Substitutions in a minibinder against a SUKH-3 immunity protein

The target was the SUKH-3 immunity protein of a toxin-antitoxin system, or possibly one domain of it. Immunity proteins protect a cell by neutralizing a partner toxin.

Target sequence: MTELWNWKIDDRMTVAEVSTALADVLGLAVVSMGAADPARLPLDAVVCDVWLRPGEFPTSVDCYGIPDGVPEVGVIAAFARRLGRPCLFVDDTLDPGRHLLVGSDGTIRPVHLDVTEDDDGDVLSNLRLCSTHSPRCRAWSQCHQSQWAPDSVVPALAAA

Its binding site centered on a strand surface bearing V47, D49, W51, D62 and Y64. Around this lay the N-terminal residues M1 to L4, a stretch from M33 to A45, and an acidic segment from D119 to D122. The binder, 89 residues long, met this site mainly with its first two helices.

Starting binder: SRKERKFLIAEALQLTREAFGGDAGEPLELLFQIHDNVTKNPARIKEAAELAAQLYEIIEERADKSQEKARELIETAAELVKELEEAAQ

The predicted pose of the binder on its target:
């Protein structure tokens, strides 16, 4: 079962930089959606799309065709390490501002952002760690019901 | 919602590749255009809805309905049309 992976990068990146890093991490061919000829797209190609938005994480990545069983969180962590740039993806909670921050070393922490919707997509700002030192996070049950509780840190895997 | 639109596009992309194989070029081209309008030009959501309707017609006409994946694709394309038409209102 294949699904869309979506994440953001804290710097402006080119399609080539993103697709090369992703291919290196996956060990698979990655074709950019803008460069692909749909009539000649290999059936097993991983397809990515990369675009820029304003904000603290200006590079957005959509990725399709990842084989079943490939761990999304692990790949994004390896990707962030490969680029040396933090990445951001949505935590599966009821709070749309709740995200997971992947540091440039591949560590993963829960964070909150302010999300402003506009016609061109979401604008993310004001990143804050999800922390027990924050009165807001202490009071809010959604922070404690996620597997990514306040102050959680998943270390960079020594899976290398 | 935008998440629902992207989810439906991702499913449609996968199912199109599975259902059409080497003949997937035309529906994939439409899906790439739909994705581009939804992600990069949200003000053009009505245009994305029109493209989705074209995609649905191609799939309904040409997919081998004896295949489960083709039937799933028809359903997914119909949901995509509905989602984009509602978003265009």
């Amino acid at each position: 079962m294949t699904e869309l992976w979506n994440w953001k990068i804290d710097d402006r990146m080119t399609v080539a930089e993103v697709s090369t890093a992703l291919a290196d991490v996956l060990g698979l061919a990655v074709v950019s959606m803008g460069a692909a000829d749909p009539a000649r797209l290999p059936l097993d190609a991983v397809v990515c799309d990369v675009w820029l938005r304003p904000g603290e994480f200006p590079t957005s990545v959509d990725c399709y065709g990842i084989p079943d069983g490939v761990p999304e969180v692990g790949v994004i962590a390896a990707f962030a390490r490969r680029l040396g740039r933090p990445c951001l993806f949505v935590d599966d909670t009821l709070d749309p501002g709740r995200h997971l921050l992947v540091g440039s070393d591949g560590t993963i922490r829960p964070v909150h952002l302010d999300v402003t919707e506009d016609d061109d997509g979401d604008v993310l700002s004001n990143l804050r760690l999800c922390s027990t030192h924050s009165p807001r996070c202490r009071a809010w049950s959604q922070c404690h019901q996620s597997q990514w509780a306040p102050d959680s840190v998943v270390p960079a895997l020594a899976a290398a | 919602s935008r998440k629902e639109r992207k989810f439906l596009i991702a499913e449609a992309l996968q199912l199109t590749r599975e259902a059409f194989g080497g003949d997937a070029g035309e529906p994939l081209e439409l899906l790439f255009q739909i994705h581009d309008n939804v992600t990069k030009n949200p003000a053009r959501i009505k245009e994305a809805a029109e493209l989705a309707a074209q995609l649905y017609e191609i799939i309904e006409e040409r997919a081998d309905k004896s295949q489960e994946k083709a039937r799933e694709l028809i359903e997914t394309a119909a949901e995509l049309v509905k989602e984009l038409e509602e978003a265009a209102q």

All structures and binding effects described here were computed, and only experiments could confirm them. Each mutant was built on the best design so far, called the incumbent, and compared with it. Substitutions always refer to the binder.

1. The first mutant was G21L+F32Y. Loop residue G21 had grazed target L43, while F32, in helix 2, had rested against target M33 and P38. The pair underperformed in silico and was dropped. The mutant could not be placed reliably on the target, so its contacts were unknown. A tyrosine hydroxyl may have suited those nonpolar neighbors poorly, or the loop may have needed glycine's flexibility.

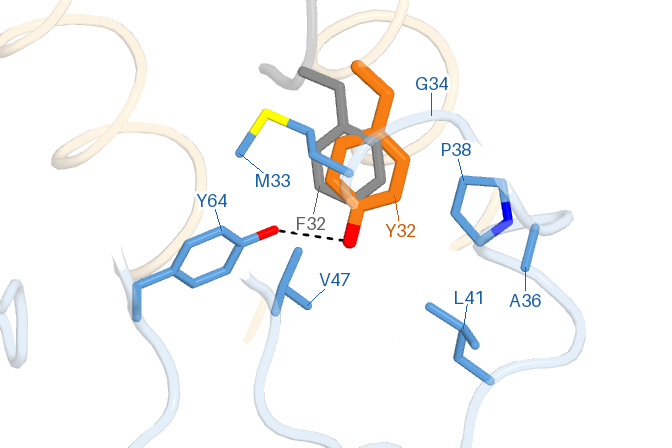
F32Y beside target M33, P38, L41, V47 and Y64, with the old side chain in gray, the new one in orange and target residues in blue. The close-ups each come from a single predicted structure, whose polar contacts are dashed; the discussion ignores those that don't recur across predictions.

2. A10I+E29W enlarged a side chain on each helix. A10, in helix 1, had sat against target L4 and Y64, and E29, in helix 2, against target P38. This mutant was predicted to bind more weakly than the incumbent. No dependable binding geometry emerged. Crowding was a plausible cause, since branched isoleucine needs more room than alanine and tryptophan far more than glutamate, but either could have been responsible.

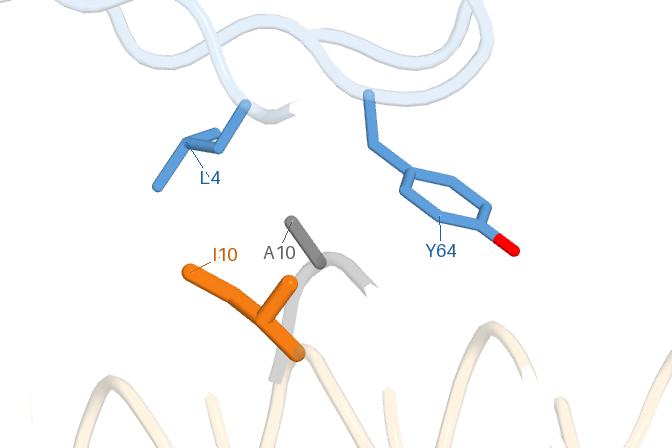
A10I with target L4 and Y64.

3. In R2M+F32A, the first substitution replaced a helix 1 arginine that had touched target G121 and formed a salt bridge with target D122. The second removed the ring lying on target M33 and P38. Together they were expected to reduce affinity. The modelled complex was too uncertain to interpret, though the loss of a charge pair, of nonpolar surface, or of both could have explained the result.

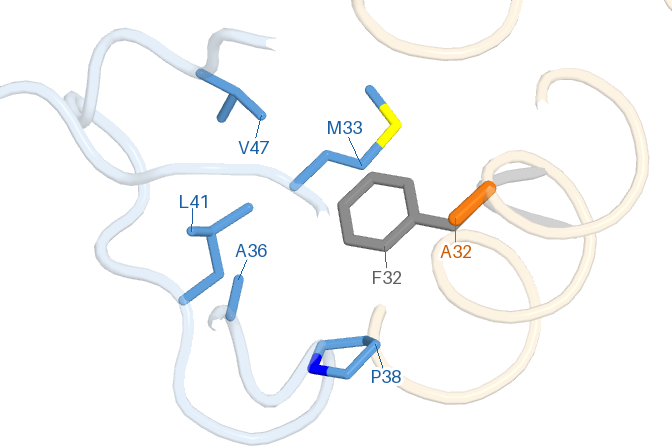
F32A near target M33, A36, P38, L41 and V47, with the mutant laid onto the earlier design's pose.

4. L13P+R17K altered neighboring turns of helix 1. L13 had contacted target Y64, and R17 had hydrogen-bonded to the backbone of target P42, L43 and A45. A weaker binder was expected from this combination, and its position on the target was unresolved. Proline lacks the amide hydrogen that a helix needs and may have distorted this one. Lysine kept the positive charge but lacked arginine's broad array of hydrogen-bond donors.

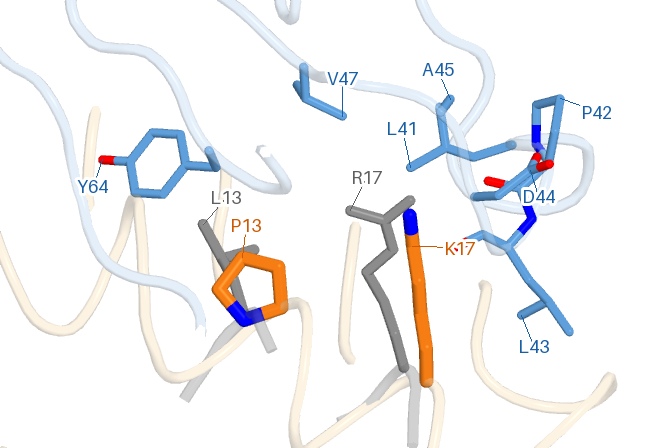
R17K and L13P with target L41 to A45, V47 and Y64, the mutant being superimposed on the earlier design's pose.

5. R17S changed only the arginine that had bonded to the backbone of the target's P42 to A45 loop. It underperformed the incumbent in silico. No trustworthy pose was obtained, but this time the loss could be assigned to position 17. Serine was probably too short to reach the backbone carbonyls with which arginine had paired.

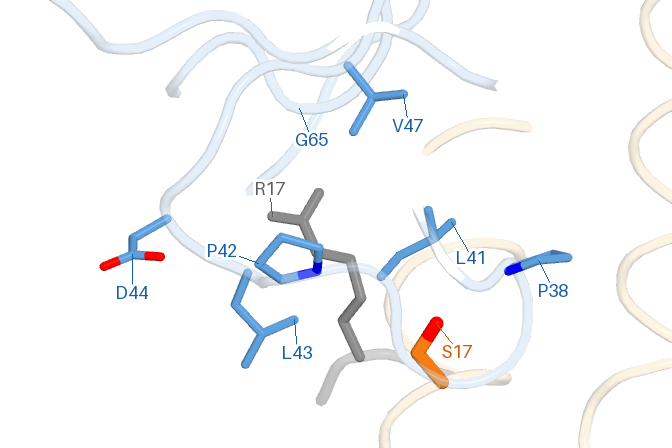
R17S facing target P38, L41 to D44, V47 and G65.

6. R17Q+E29D put a neutral amide in place of that same backbone-binding arginine and shortened the glutamate beside target P38. The prediction was for weaker binding, with no clear docking arrangement. Glutamine can donate hydrogen bonds, but it may have lacked the necessary reach and charge. Aspartate, which favors helices less than glutamate does, could also have contributed.

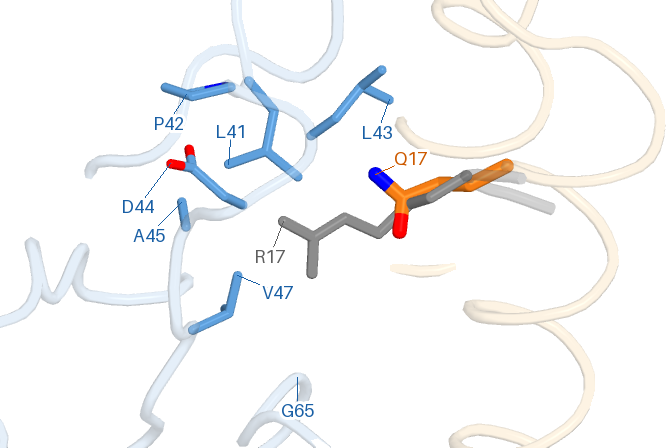
R17Q beside target L41 to A45, V47 and G65.

7. E29K+F32K placed lysines at the helix 2 positions that had covered target P38 and, in the case of F32, target M33. This mutant was expected to be a weaker binder, so the starting design remained the incumbent. Its contacts could not be established. Although the target was acidic overall, this patch was nonpolar, and a charged amine was probably a poor replacement for a phenyl ring there. The charge reversal at position 29 was not tested separately.

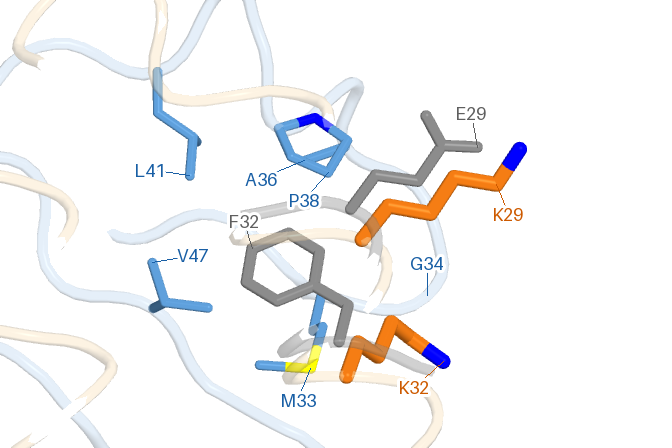
F32K and E29K near target M33, A36, P38, L41 and V47.

8. R2K was a conservative exchange at the start of helix 1, where arginine had touched target G121 and paired with target D122. Predicted affinity was essentially unchanged, and the substitution was not kept. The lysine only brushed target D118 and G121, and the salt bridge was gone. This suggested that the bridge contributed little, or that a positive charge near the acidic segment was enough.

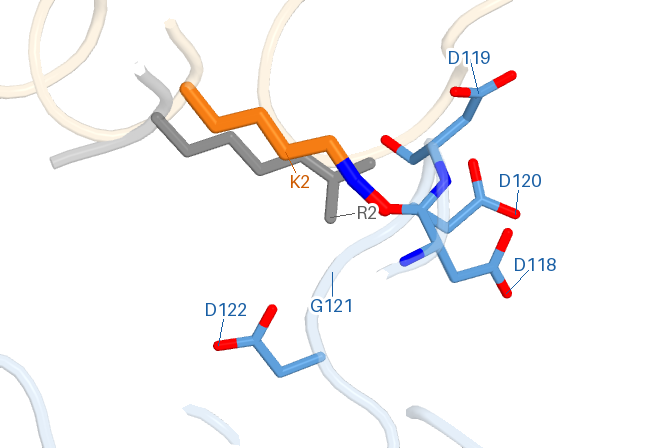
R2K alongside target D118 to D122.

9. K6Q+P42S involved helix 1 and the loop after helix 2. K6 had lain against target L4 and formed a salt bridge with target D62, while the binder's P42 had touched target D120. The mutant performed about as well as the incumbent in silico and was not adopted. Its pose was unreliable, however, so contacts could not explain the tie, which was weak evidence that either residue was dispensable.

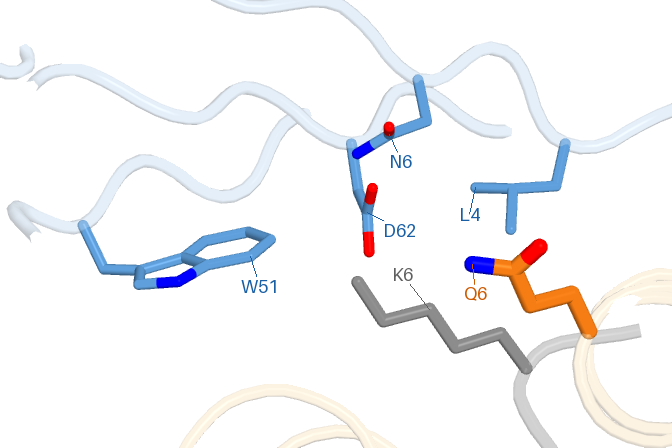
K6Q with target L4, N6, W51 and D62.

10. Q14L+G21A made two positions more hydrophobic. Q14, in helix 1, had contacted target T2, and G21 had been at the fringe of target L43. Neither tighter nor weaker binding was predicted, and the incumbent stayed. L14 touched target T2 and G65, while A21 remained marginal. Elsewhere, binder R2 gained contact with target D119 and D120, but binder L13 lost target Y64. The gains and losses may have cancelled.

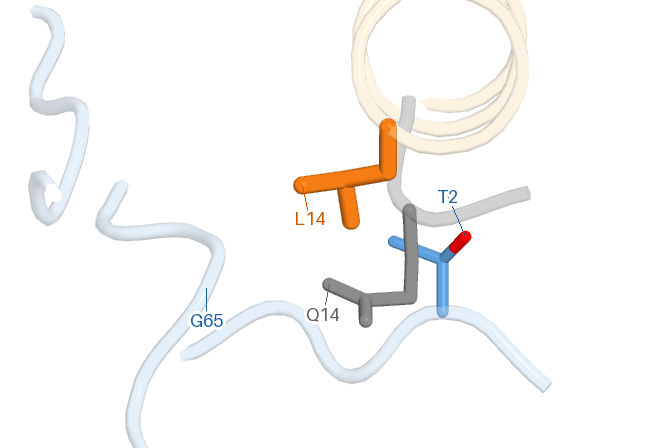
Q14L next to target T2 and G65.

11. K6A trimmed away the lysine that had contacted target L4 and paired with target D62. On its own, it was expected to reduce affinity. The complex could not be modelled with confidence, but the result implied that this side chain mattered. Because the glutamine mutant had tied, albeit with a second substitution and an uncertain pose, length and polarity may have counted as well as charge.

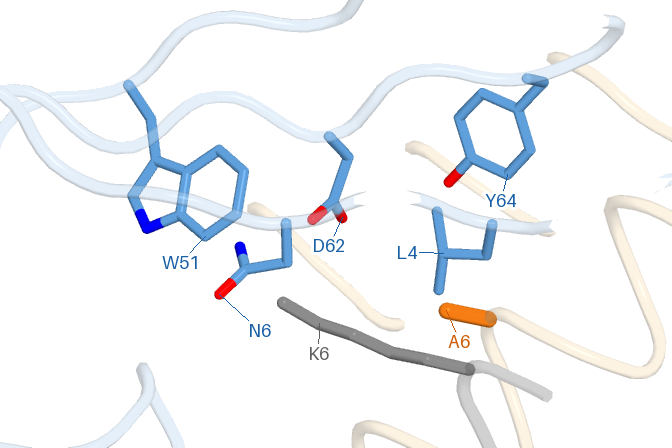
K6A near target L4, N6, W51, D62 and Y64.

12. L13F introduced an aromatic ring into helix 1, where leucine had contacted only target Y64. It was predicted to bind far more tightly and became the new incumbent. F13 retained target Y64 and also reached target L41, V47 and G65, while binder I9 gained contact with Y64. The larger, flat side chain probably filled a hydrophobic hollow that leucine had left partly empty. As a lone substitution, it could take full credit for the gain.

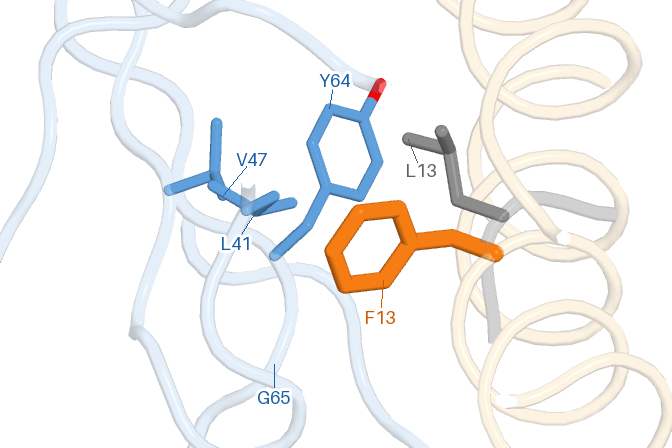
L13F among target L41, V47, Y64 and G65.

13. A10L+E11I was built on the L13F design. A10 had been lodged against target L4 and Y64, and its helix 1 neighbor E11 had only skimmed target M1. The mutant underperformed by a wide margin in silico and was discarded. The binder shifted, bringing L10 against target M33, D49, D62 and Y64, while I11 stayed at the edge of M1. Binder R2, K3 and K6 found new partners in target D120, G121 and W51, respectively. However, K6 lost target L4, I9 lost target Y64, and F13 lost target G65. Leucine probably did not fit in alanine's place and displaced the helix, a reading consistent with the earlier A10I mutant, although neither substitution was tested alone.

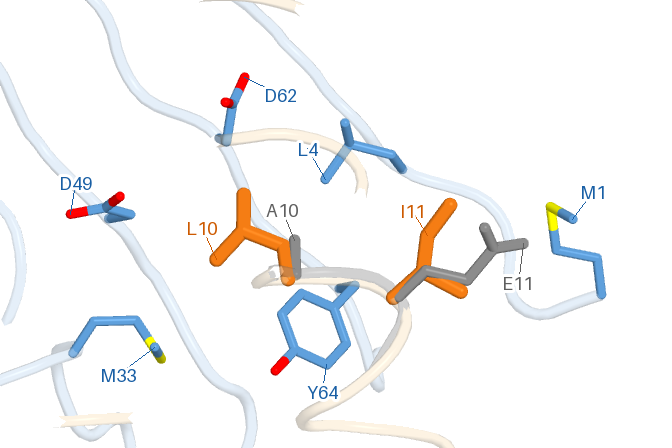
A10L and E11I with target M1, L4, M33, D49, D62 and Y64, the old binder being laid onto the new pose.

14. P42T+A43K changed the loop after helix 2. In the incumbent, the binder's P42 had touched target D119 and D120, and its A43 had made no lasting contact. Affinity was expected to stay about the same, and neither substitution was carried forward. T42 hydrogen-bonded to the backbone of target D119, and K43 formed a salt bridge with that residue. Such bonds at an exposed edge compete with water, which may explain why they brought no net benefit.

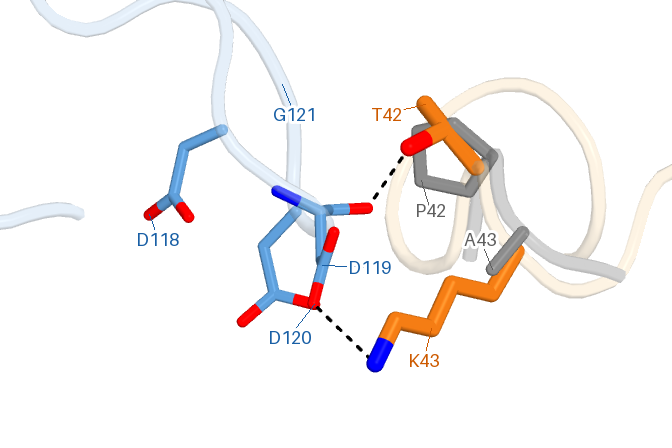
P42T and A43K beside target D118 to G121.

15. R17Y substituted an aromatic side chain for the arginine that had bonded to the backbone of target P42, L43 and A45 and leaned on L43. This mutant was expected to be a much weaker binder, and no credible pose was found. Tyrosine offered size, but its rigid ring and lone hydroxyl probably could not reproduce the hydrogen bonding of a guanidinium group. That reading also fitted the serine, lysine and glutamine mutants.

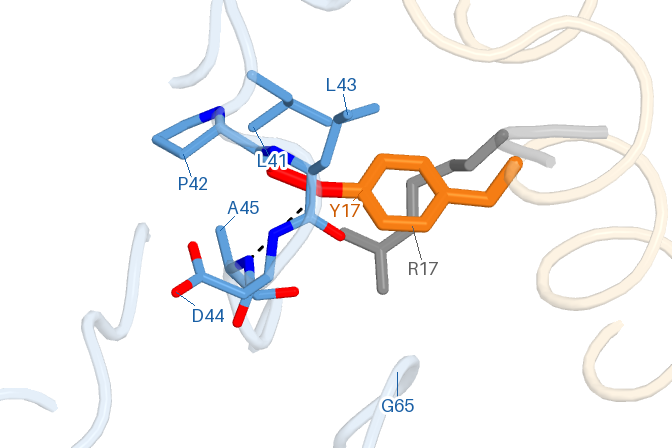
R17Y facing target L41 to A45 and G65.

16. F7N+A10S made helix 1 more polar. F7 had rested on target M1, and A10 on target L4 and Y64. The pair was expected to enhance affinity, and it joined L13F in a new incumbent. N7 contacted target E3 and hydrogen-bonded to the backbone of target L4. S10 kept alanine's contacts and added a hydrogen bond to the backbone of target T2. These compact polar groups probably helped secure the target's N-terminal segment without crowding it, though their separate contributions were unknown.

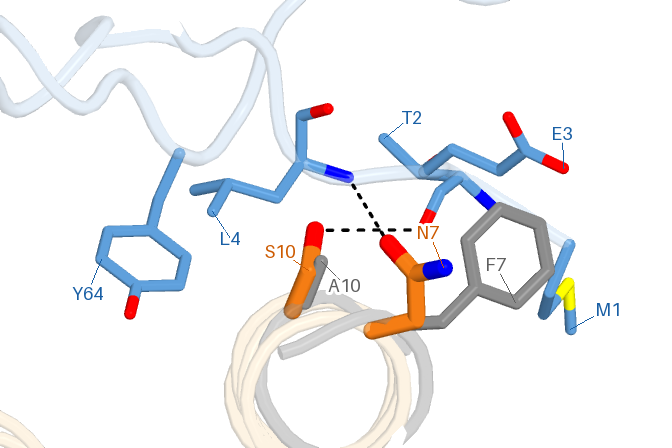
A10S and F7N with target M1 to L4 and Y64.

17. R5K+L28V combined conservative changes in both helices. R5 had had no stable partner on the target, and L28 had only lightly touched target P38 and L41. The mutant outperformed the incumbent in silico, and both substitutions were kept. K5 still made no steady contact, whereas V28 settled against target P38, and binder S10 lost its contact with target L4. Valine may have fitted the proline more closely, but these small differences did not clearly explain the gain or assign it to either substitution.

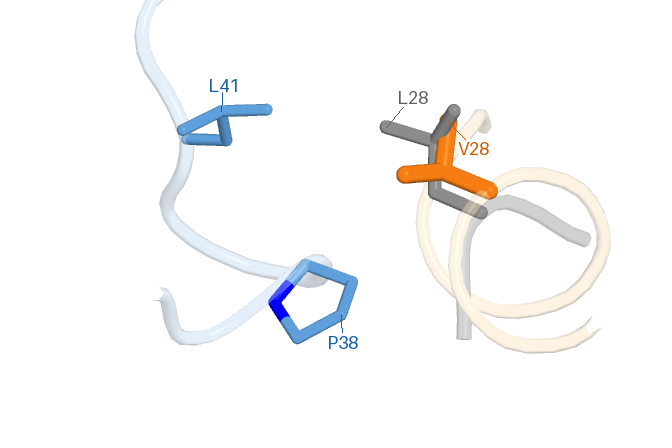
L28V near target P38 and L41.

The best design overall carried R5K+F7N+A10S+L13F+L28V. It was predicted to bind far more tightly than the starting design, and its interface was modelled with confidence.

Final binder: SRKEKKNLISEAFQLTREAFGGDAGEPVELLFQIHDNVTKNPARIKEAAELAAQLYEIIEERADKSQEKARELIETAAELVKELEEAAQ

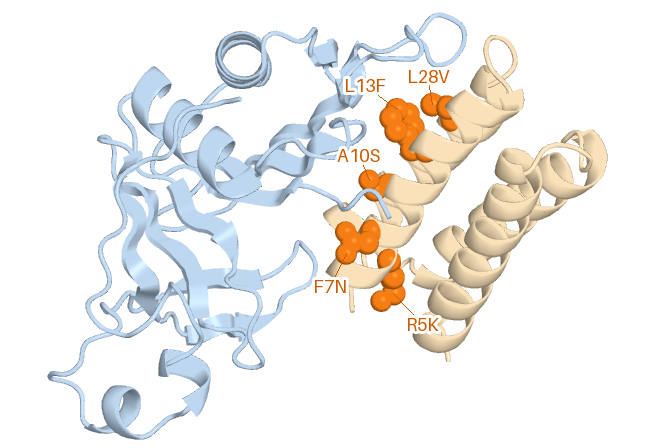
The whole final complex, with the target in pale blue, the binder in pale orange and side chains that differ from the start as orange spheres.

For this target, the predictions favored an aromatic ring at binder position 13, against target L41, V47, Y64 and G65, and arginine at position 17, bonded to the backbone of target P42, L43 and A45. Lysine at position 6, paired with target D62, was preferred to alanine. With less certainty, because they were tested in pairs, the results favored asparagine at 7 and serine at 10 for the target's N-terminal backbone, and phenylalanine at 32 and valine at 28 for the nonpolar patch around target P38.

Binder H35 hydrogen-bonded to target D49 and Y64, K40 paired with target D49, and T39 and K40 lay against target W51. These residues were part of the modelled interface but were never varied. Neither was binder D36, whose negative charge sat close to that of target D49.

The predictions argued most clearly against replacing binder R17, and more tentatively against bulk at position 10, proline within helix 1 and giving up F32. Extra polar bonds to the target's acidic loop offered no computed advantage, while the largest predicted gain came from a closer hydrophobic fit beside target Y64.